Our target is a DUF2004 domain-containing protein from Clostridia.

Target sequence: MNITEILNILDENNLSEIEELRSEEDLLLVKFYFDFDEDVLNAAKAYANEESDYEFESIEWIKEYFIPYLYDFANDEVLSIIEEIVDELDVSGEIMAFQMDSNNSNYVQFMALFTNGLDDITIEEVVKDFI

Starting nanobody, numbered sequentially along the chain: QVQLQESGGGLVQAGESLRLSCAASGGIFTSYNMGWFRQAPGKEREFVASITAVFGRTYAMDFVKGRFTISRDNSKNTLYLQMNSLKPEDTAVYYCAAPDPVSIFRSESSYAYWGQGTQVTVSS

This is the structural model for those sequences.
Amino acid sequence: MNITEILNILDENNLSEIEELRSEEDLLLVKFYFDFDEDVLNAAKAYANEESDYEFESIEWIKEYFIPYLYDFANDEVLSIIEEIVDELDVSGEIMAFQMDSNNSNYVQFMALFTNGLDDITIEEVVKDFI
Amino acid sequence: QVQLQESGGGLVQAGESLRLSCAASGGIFTSYNMGWFRQAPGKEREFVASITAVFGRTYAMDFVKGRFTISRDNSKNTLYLQMNSLKPEDTAVYYCAAPDPVSIFRSESSYAYWGQGTQVTVSS
């Protein structure tokens, strides 16, 4: 498995603070962050205002609309990057998004698991050693 | 905490279609990514398809080969699985499931909330 090229693709797609947690010939677990820009944060606010009757920045507004929008956006963008890696390098890939801090909506932490020929291994099993 | 209940299973002939429904209650449906799993007799439960909470993006396994379509109707708090061109190999108990809000994964262990399942039987 070409670990160096996987890391290069992640870096080229502006994923930040990329850290190898486990790196073996046919298994890579990596941690990184997806950072939201102001346009995305404003879109999430607009969605939460349009879709809910809750007051701006209320607990319900944040938890039920604003944060779910941000997660869905981040998951979609990160999965698109993972699919590029899977297709180009002929590997398997999975991601896990981590709980956002309610006081910090600027990023989502991810872990990604890349494998080659390891059909019985899931990201949930591997991540347990690091959380 | 969300509660899930599947319906729409039954006995059909190969080549026919079924639509499964999953009614959600006890939580905010719009906050949950949703998935369908299935379990054939004597086999491990396997991921079929998922759909995201906000953008409605869908992911499906290759073994359904564009025959199955996942969808959701947030106004009815309902998840759907449209199953076309059914094969005997599709015979299984079908489960709807949700992870803890805001996550999307294909692994069974990522899903916290499960329905009781609905039987789909496809005869040749």

All structures and binding outcomes here are computed predictions, not measurements.

## Variant 1: V102A/S107L

We first evaluate V102A/S107L, which hurts predicted binding relative to our reference, the starting design. In the binder's CDR3, V102 rests against target Y71, and S107 hydrogen-bonds to target E124. Alanine offers less surface and leucine has no hydroxyl, but the variant cannot be placed reliably on the target, so these are only possible causes.

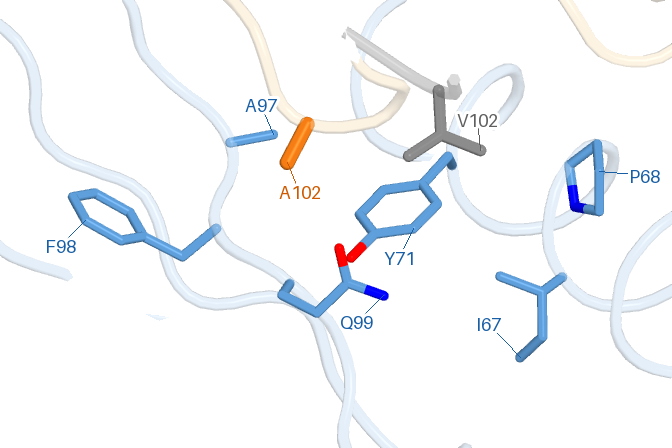
V102A overlaid on the earlier pose, with the old side chain gray, the new one orange, and target residues including Y71 and Q99 blue. Each close-up shows one of several predicted models, with close polar atoms joined by dashes; some don't hold up in repeat predictions, and the text doesn't count them.

## Variant 2: S103K/S110L

S103K/S110L versus the reference: the predicted advantage goes to the reference. Binder S103 only grazes target N75 and A97, while S110 hydrogen-bonds to target E124. Leucine's side chain cannot make that bond, though without a dependable pose we cannot assign blame.

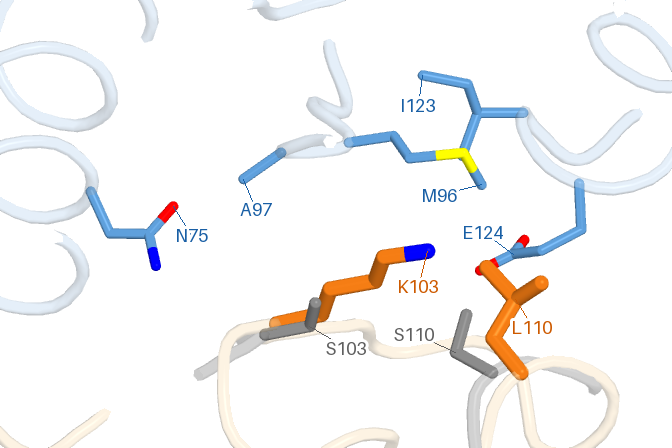
S103K/S110L overlaid on the earlier pose, near target N75, A97 and E124.

## Variant 3: F55K/G56K

Introducing F55K/G56K into CDR2 decreases predicted affinity. Binder F55 lies against target Y69, D72 and F73, and G56 just brushes D72. No convincing complex emerges, which suggests that positive charge near an aspartate may be a poor trade for aromatic packing.

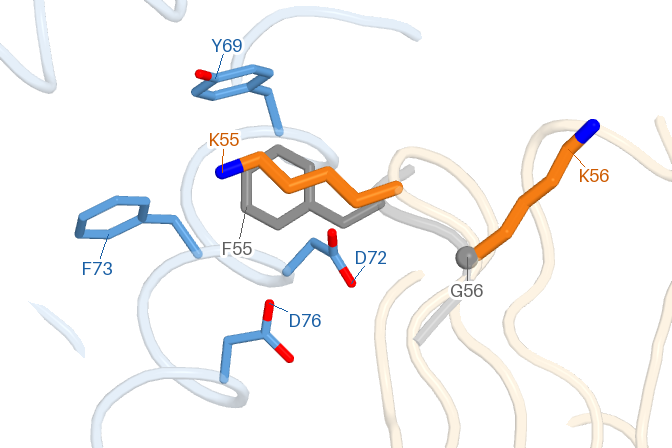
F55K/G56K beside target Y69, D72, F73 and D76.

## Variant 4: R57H/V102E

The outcome of R57H/V102E is a predicted loss of binding. Histidine, short and mostly neutral, would struggle to keep binder R57's salt bridge to target D76, and glutamate puts charge where V102 meets target Y71. Both explanations are inferences, since the new pose is uncertain.

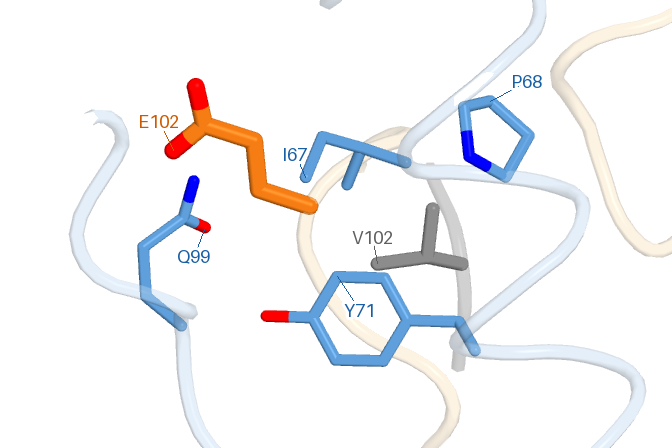
V102E overlaid on the earlier pose, near target I67, P68, Y71 and Q99.

## Variant 5: I28T/S31A

With I28T/S31A, the binder is predicted to grip the target better. In CDR1, T28 keeps isoleucine's packing against target E64 and adds a hydrogen bond, a natural pairing of hydroxyl and carboxylate. A31 also settles against E64, which serine hardly reaches, while binder S109 loses its packing with target E124. Either mutation could be responsible, and both enter the new reference.

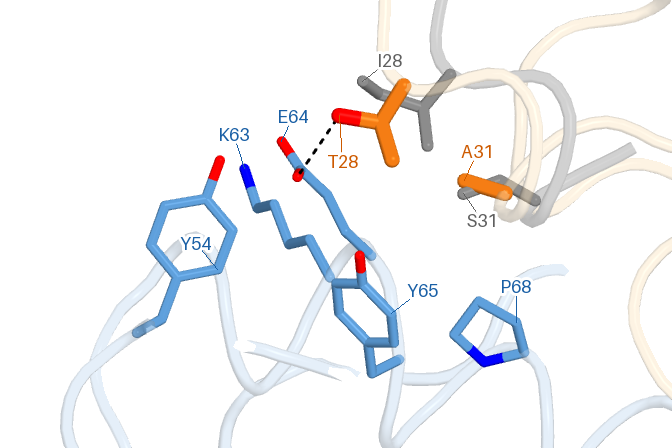
I28T/S31A beside target K63, E64, Y65 and P68.

## Variant 6: V102A/S107L

Predicted binding strength for V102A/S107L, now on the T28/A31 background, is far higher than for the reference. The pose shifts. Whereas V102 in this reference touches target Q99, A102 nestles against Y71 and M100 and forms a backbone-to-backbone hydrogen bond with M100. Binder L107 gives up a backbone hydrogen bond to target E124, keeps packing there, and adds hydrophobic M96. Binder R57 and S103 also gain hydrogen bonds, to target S80 and Y71 respectively.

These are the mutations of variant 1, so their effect evidently depends on the CDR1 background. We carry both forward in the reference.

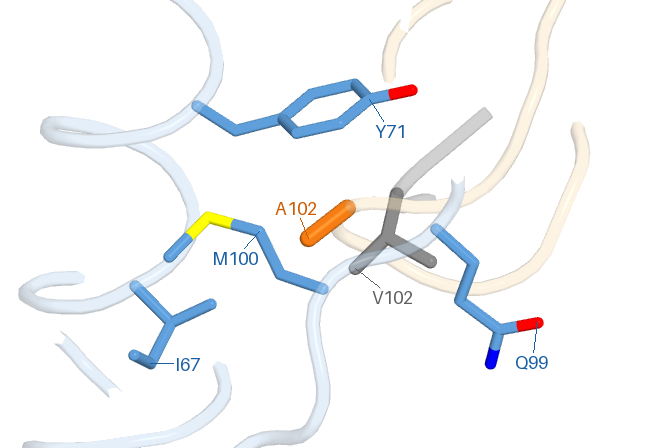
V102A beside target I67, Y71, Q99 and M100.

## Variant 7: N33R/F105Y

Next we evaluate N33R/F105Y, which badly hurts predicted binding. In CDR1, N33 hydrogen-bonds to target D72, whereas the longer arginine leans on Y71. Binder F105 packs against target Y71 and N75, but tyrosine only skims M96, A97 and F98. Its added hydroxyl may not suit the original site.

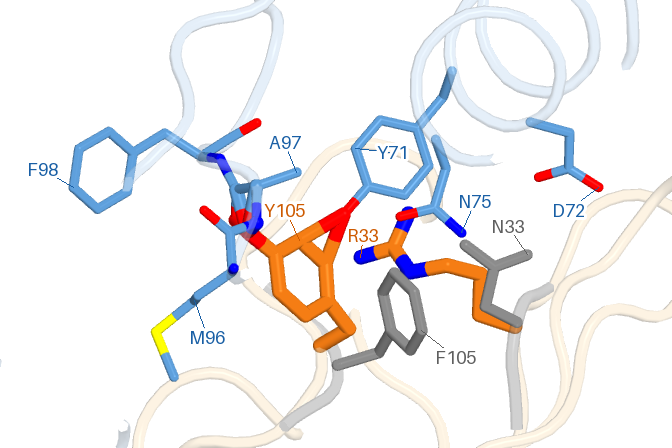
N33R/F105Y beside target Y71, D72, N75 and M96.

## Variant 8: P101L/S103R

P101L/S103R versus the reference: a large predicted advantage to the reference. Binder P101 has little contact with the target, while S103 touches target Q99 and bonds through its backbone to Y71. The variant has no trustworthy pose; lost proline rigidity or added bulk might disturb CDR3.

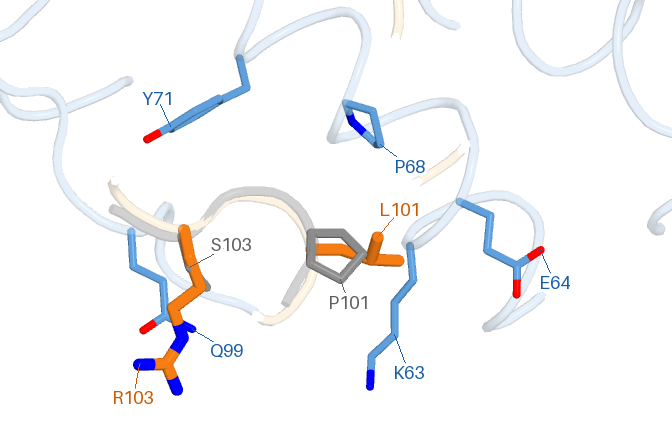
P101L/S103R beside target K63, P68, Y71 and Q99.

## Variant 9: V54G/R106Q

Introducing V54G/R106Q sharply decreases predicted affinity. Binder V54 fits against target Y47, Y69 and D72, and R106 forms salt bridges with target E94 and E124. Glycine removes the packing side chain and glutamine the charge. Either could matter, but the new arrangement is unresolved.

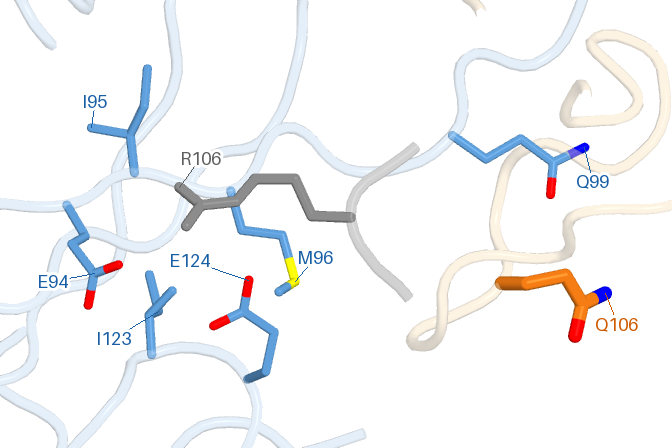
R106Q overlaid on the earlier pose, near target E94, I95 and E124.

## Variant 10: T28V/S103A

The outcome of T28V/S103A is a large predicted loss of binding. Each mutation removes a hydroxyl. Binder V28 still touches target E64 but loses the hydrogen bond to it and the packing against Y65. A103 keeps its backbone bond to target Y71 but lets go of Q99. Small polar side chains seem useful at one or both positions.

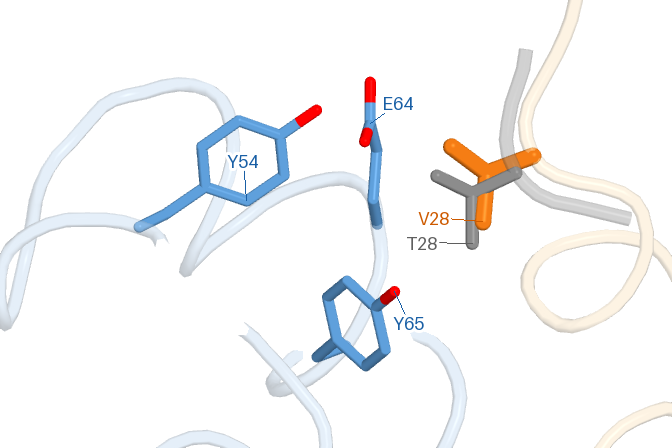
T28V beside target Y54, E64 and Y65.

## Variant 11: T52V/Y59V

With T52V/Y59V, the binder is expected to grip the target far worse. In CDR2, T52 sits against target D72, while Y59 hydrogen-bonds to target N75 and covers L79. Valine lacks both residues' hydroxyls and tyrosine's reach, a plausible explanation that the uncertain pose cannot confirm.

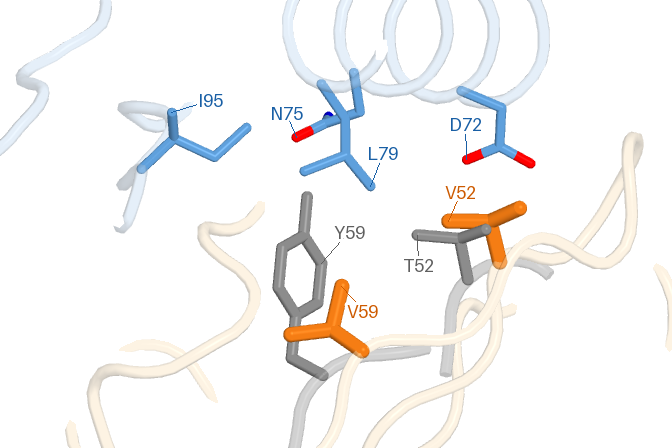
T52V/Y59V beside target D72, N75 and L79.

## Variant 12: A102V/I104V

Computed binding strength for A102V/I104V is far lower than for the reference. Binder V102 contacts target I67, Y71 and Q99 but lacks alanine's backbone bond with M100. Shortening I104 keeps target M96 and exchanges F98 for A97, while binder R57 loses its links to target S80 and E83. On this background, alanine may let the backbones approach more closely.

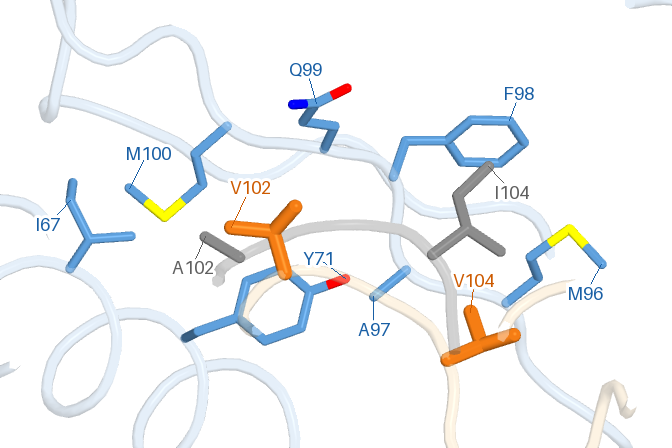
A102V/I104V beside target Y71, M96, F98 and M100.

## Variant 13: Y59K/S103D

We evaluate Y59K/S103D, which greatly hurts predicted binding. Binder K59 finds no lasting replacement for tyrosine's contacts with target N75 and L79. D103 loses the backbone bond to target Y71 and scarcely reaches Q99, and neighboring A102 loses its bond to target M100. Aspartate may be unwelcome on this acidic target.

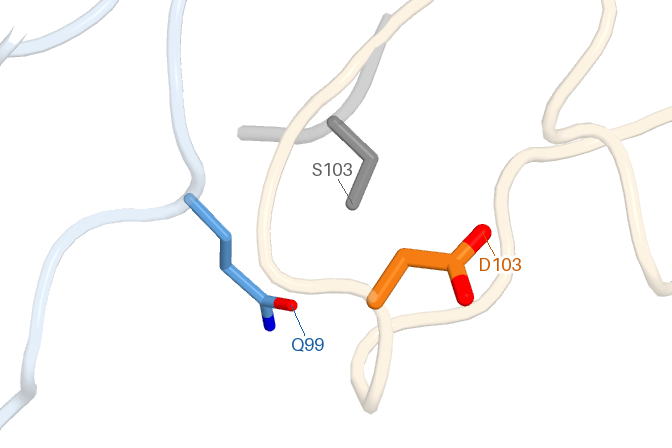
S103D near target Q99, with the old binder overlaid on the new pose.

## Variant 14: Y59P/F105L

Y59P/F105L versus the reference: the prediction strongly favors the reference. Neither new residue holds a steady contact, whereas the original rings together engage target Y71, N75 and L79. Binder R106 also loses its hydrogen bond to the backbone of target I95. Hydrophobic character alone seems insufficient to replace this aromatic pair.

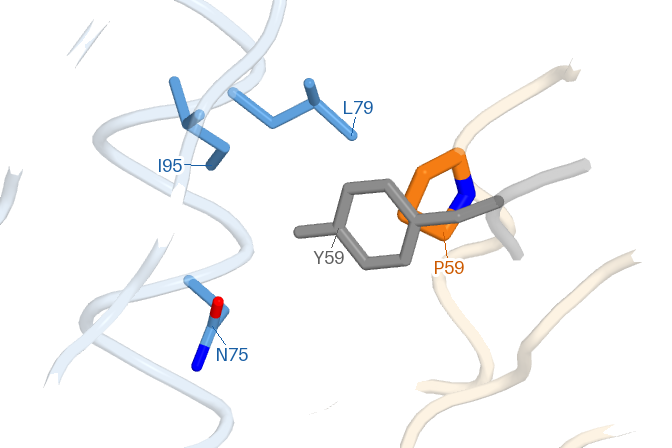
Y59P beside target N75, L79 and I95.

## Variant 15: F55W/Y59A

Introducing F55W/Y59A greatly decreases expected affinity. Tryptophan may crowd binder F55's site among target Y69, D72, F73 and D76, while alanine removes the ring that reaches target N75 and L79. With no reliable pose and both changed together, we cannot judge tryptophan alone.

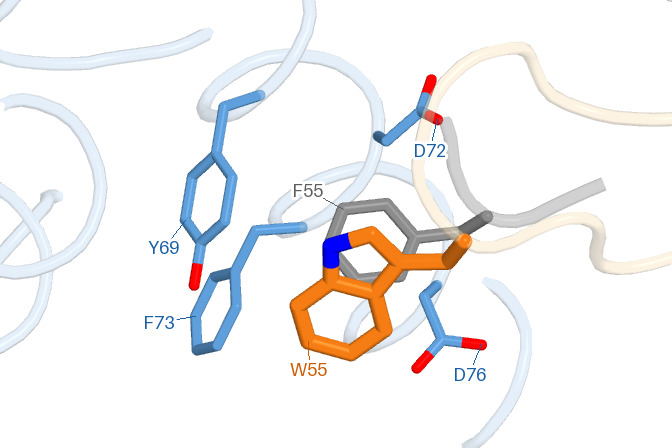
F55W beside target Y69, D72, F73 and D76.

## Variant 16: T52S/R106N

The outcome of T52S/R106N is a steep loss of predicted binding. Binder S52 replaces threonine's packing against target D72 with a hydrogen bond. N106, short and neutral, loses the salt bridges to target E94 and E124 and only grazes I95. That looks the likelier cause, although contacts elsewhere also disappear, including binder A102's bond to target M100.

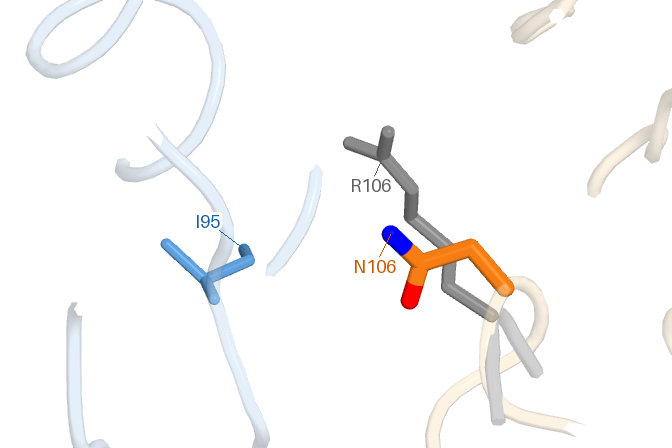
R106N near target I95, with the old binder overlaid on the new pose.

## Variant 17: T30P/P101R

With T30P/P101R, the modeled grip on the target is far worse. Binder T30 only brushes target Y47 and Y65, as P101 does K63 and P68, and the variant has no credible pose. Contacts do not explain this result; adding one proline and removing another may reshape CDR1 and CDR3.

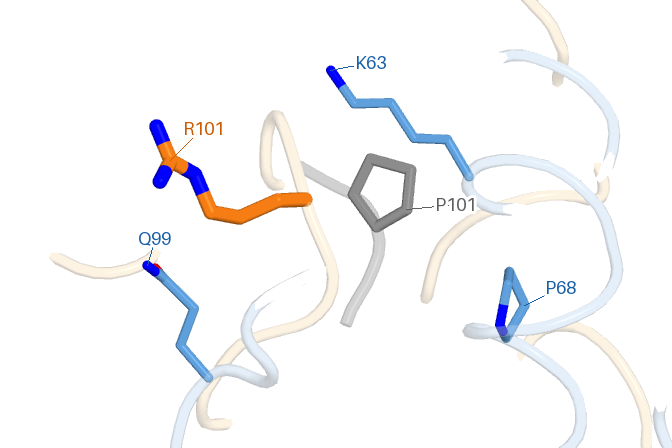
P101R beside target K63, P68 and Q99.

## What this target wants

The best design is variant 6, carrying I28T/S31A/V102A/S107L, and it is predicted to bind far better than the start.

Final sequence: QVQLQESGGGLVQAGESLRLSCAASGGTFTAYNMGWFRQAPGKEREFVASITAVFGRTYAMDFVKGRFTISRDNSKNTLYLQMNSLKPEDTAVYYCAAPDPASIFRLESSYAYWGQGTQVTVSS

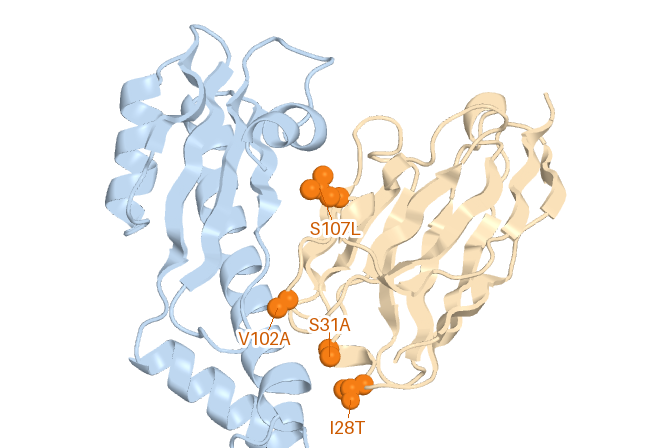
The final complex, target pale blue and binder pale orange, with the I28T/S31A/V102A/S107L side chains as orange spheres.

The predictions favor a binder that meets the target's acidic residues with well-placed polar groups. Binder T28 and N33 hydrogen-bond to target E64 and D72, with small A31 also against E64. Long, positive R57 pairs with target D76 and E83, and R106 with E94 and E124.

Between these anchors, the predictions favor closely fitted hydrophobic and aromatic side chains: binder V54 and F55 around target Y69, Y59 at N75 and L79, F105 at Y71, and I104 and L107 at M96. Small A102 and S103 accompany backbone hydrogen bonds to target M100 and Y71.

They argue against stripping these rings and arginines, adding charge at binder positions 101 to 103, or moving loop prolines. Because every mutation comes in a pair, each position's role remains an inference. Context matters too: the predictions favor V102A/S107L only once I28T/S31A is in place.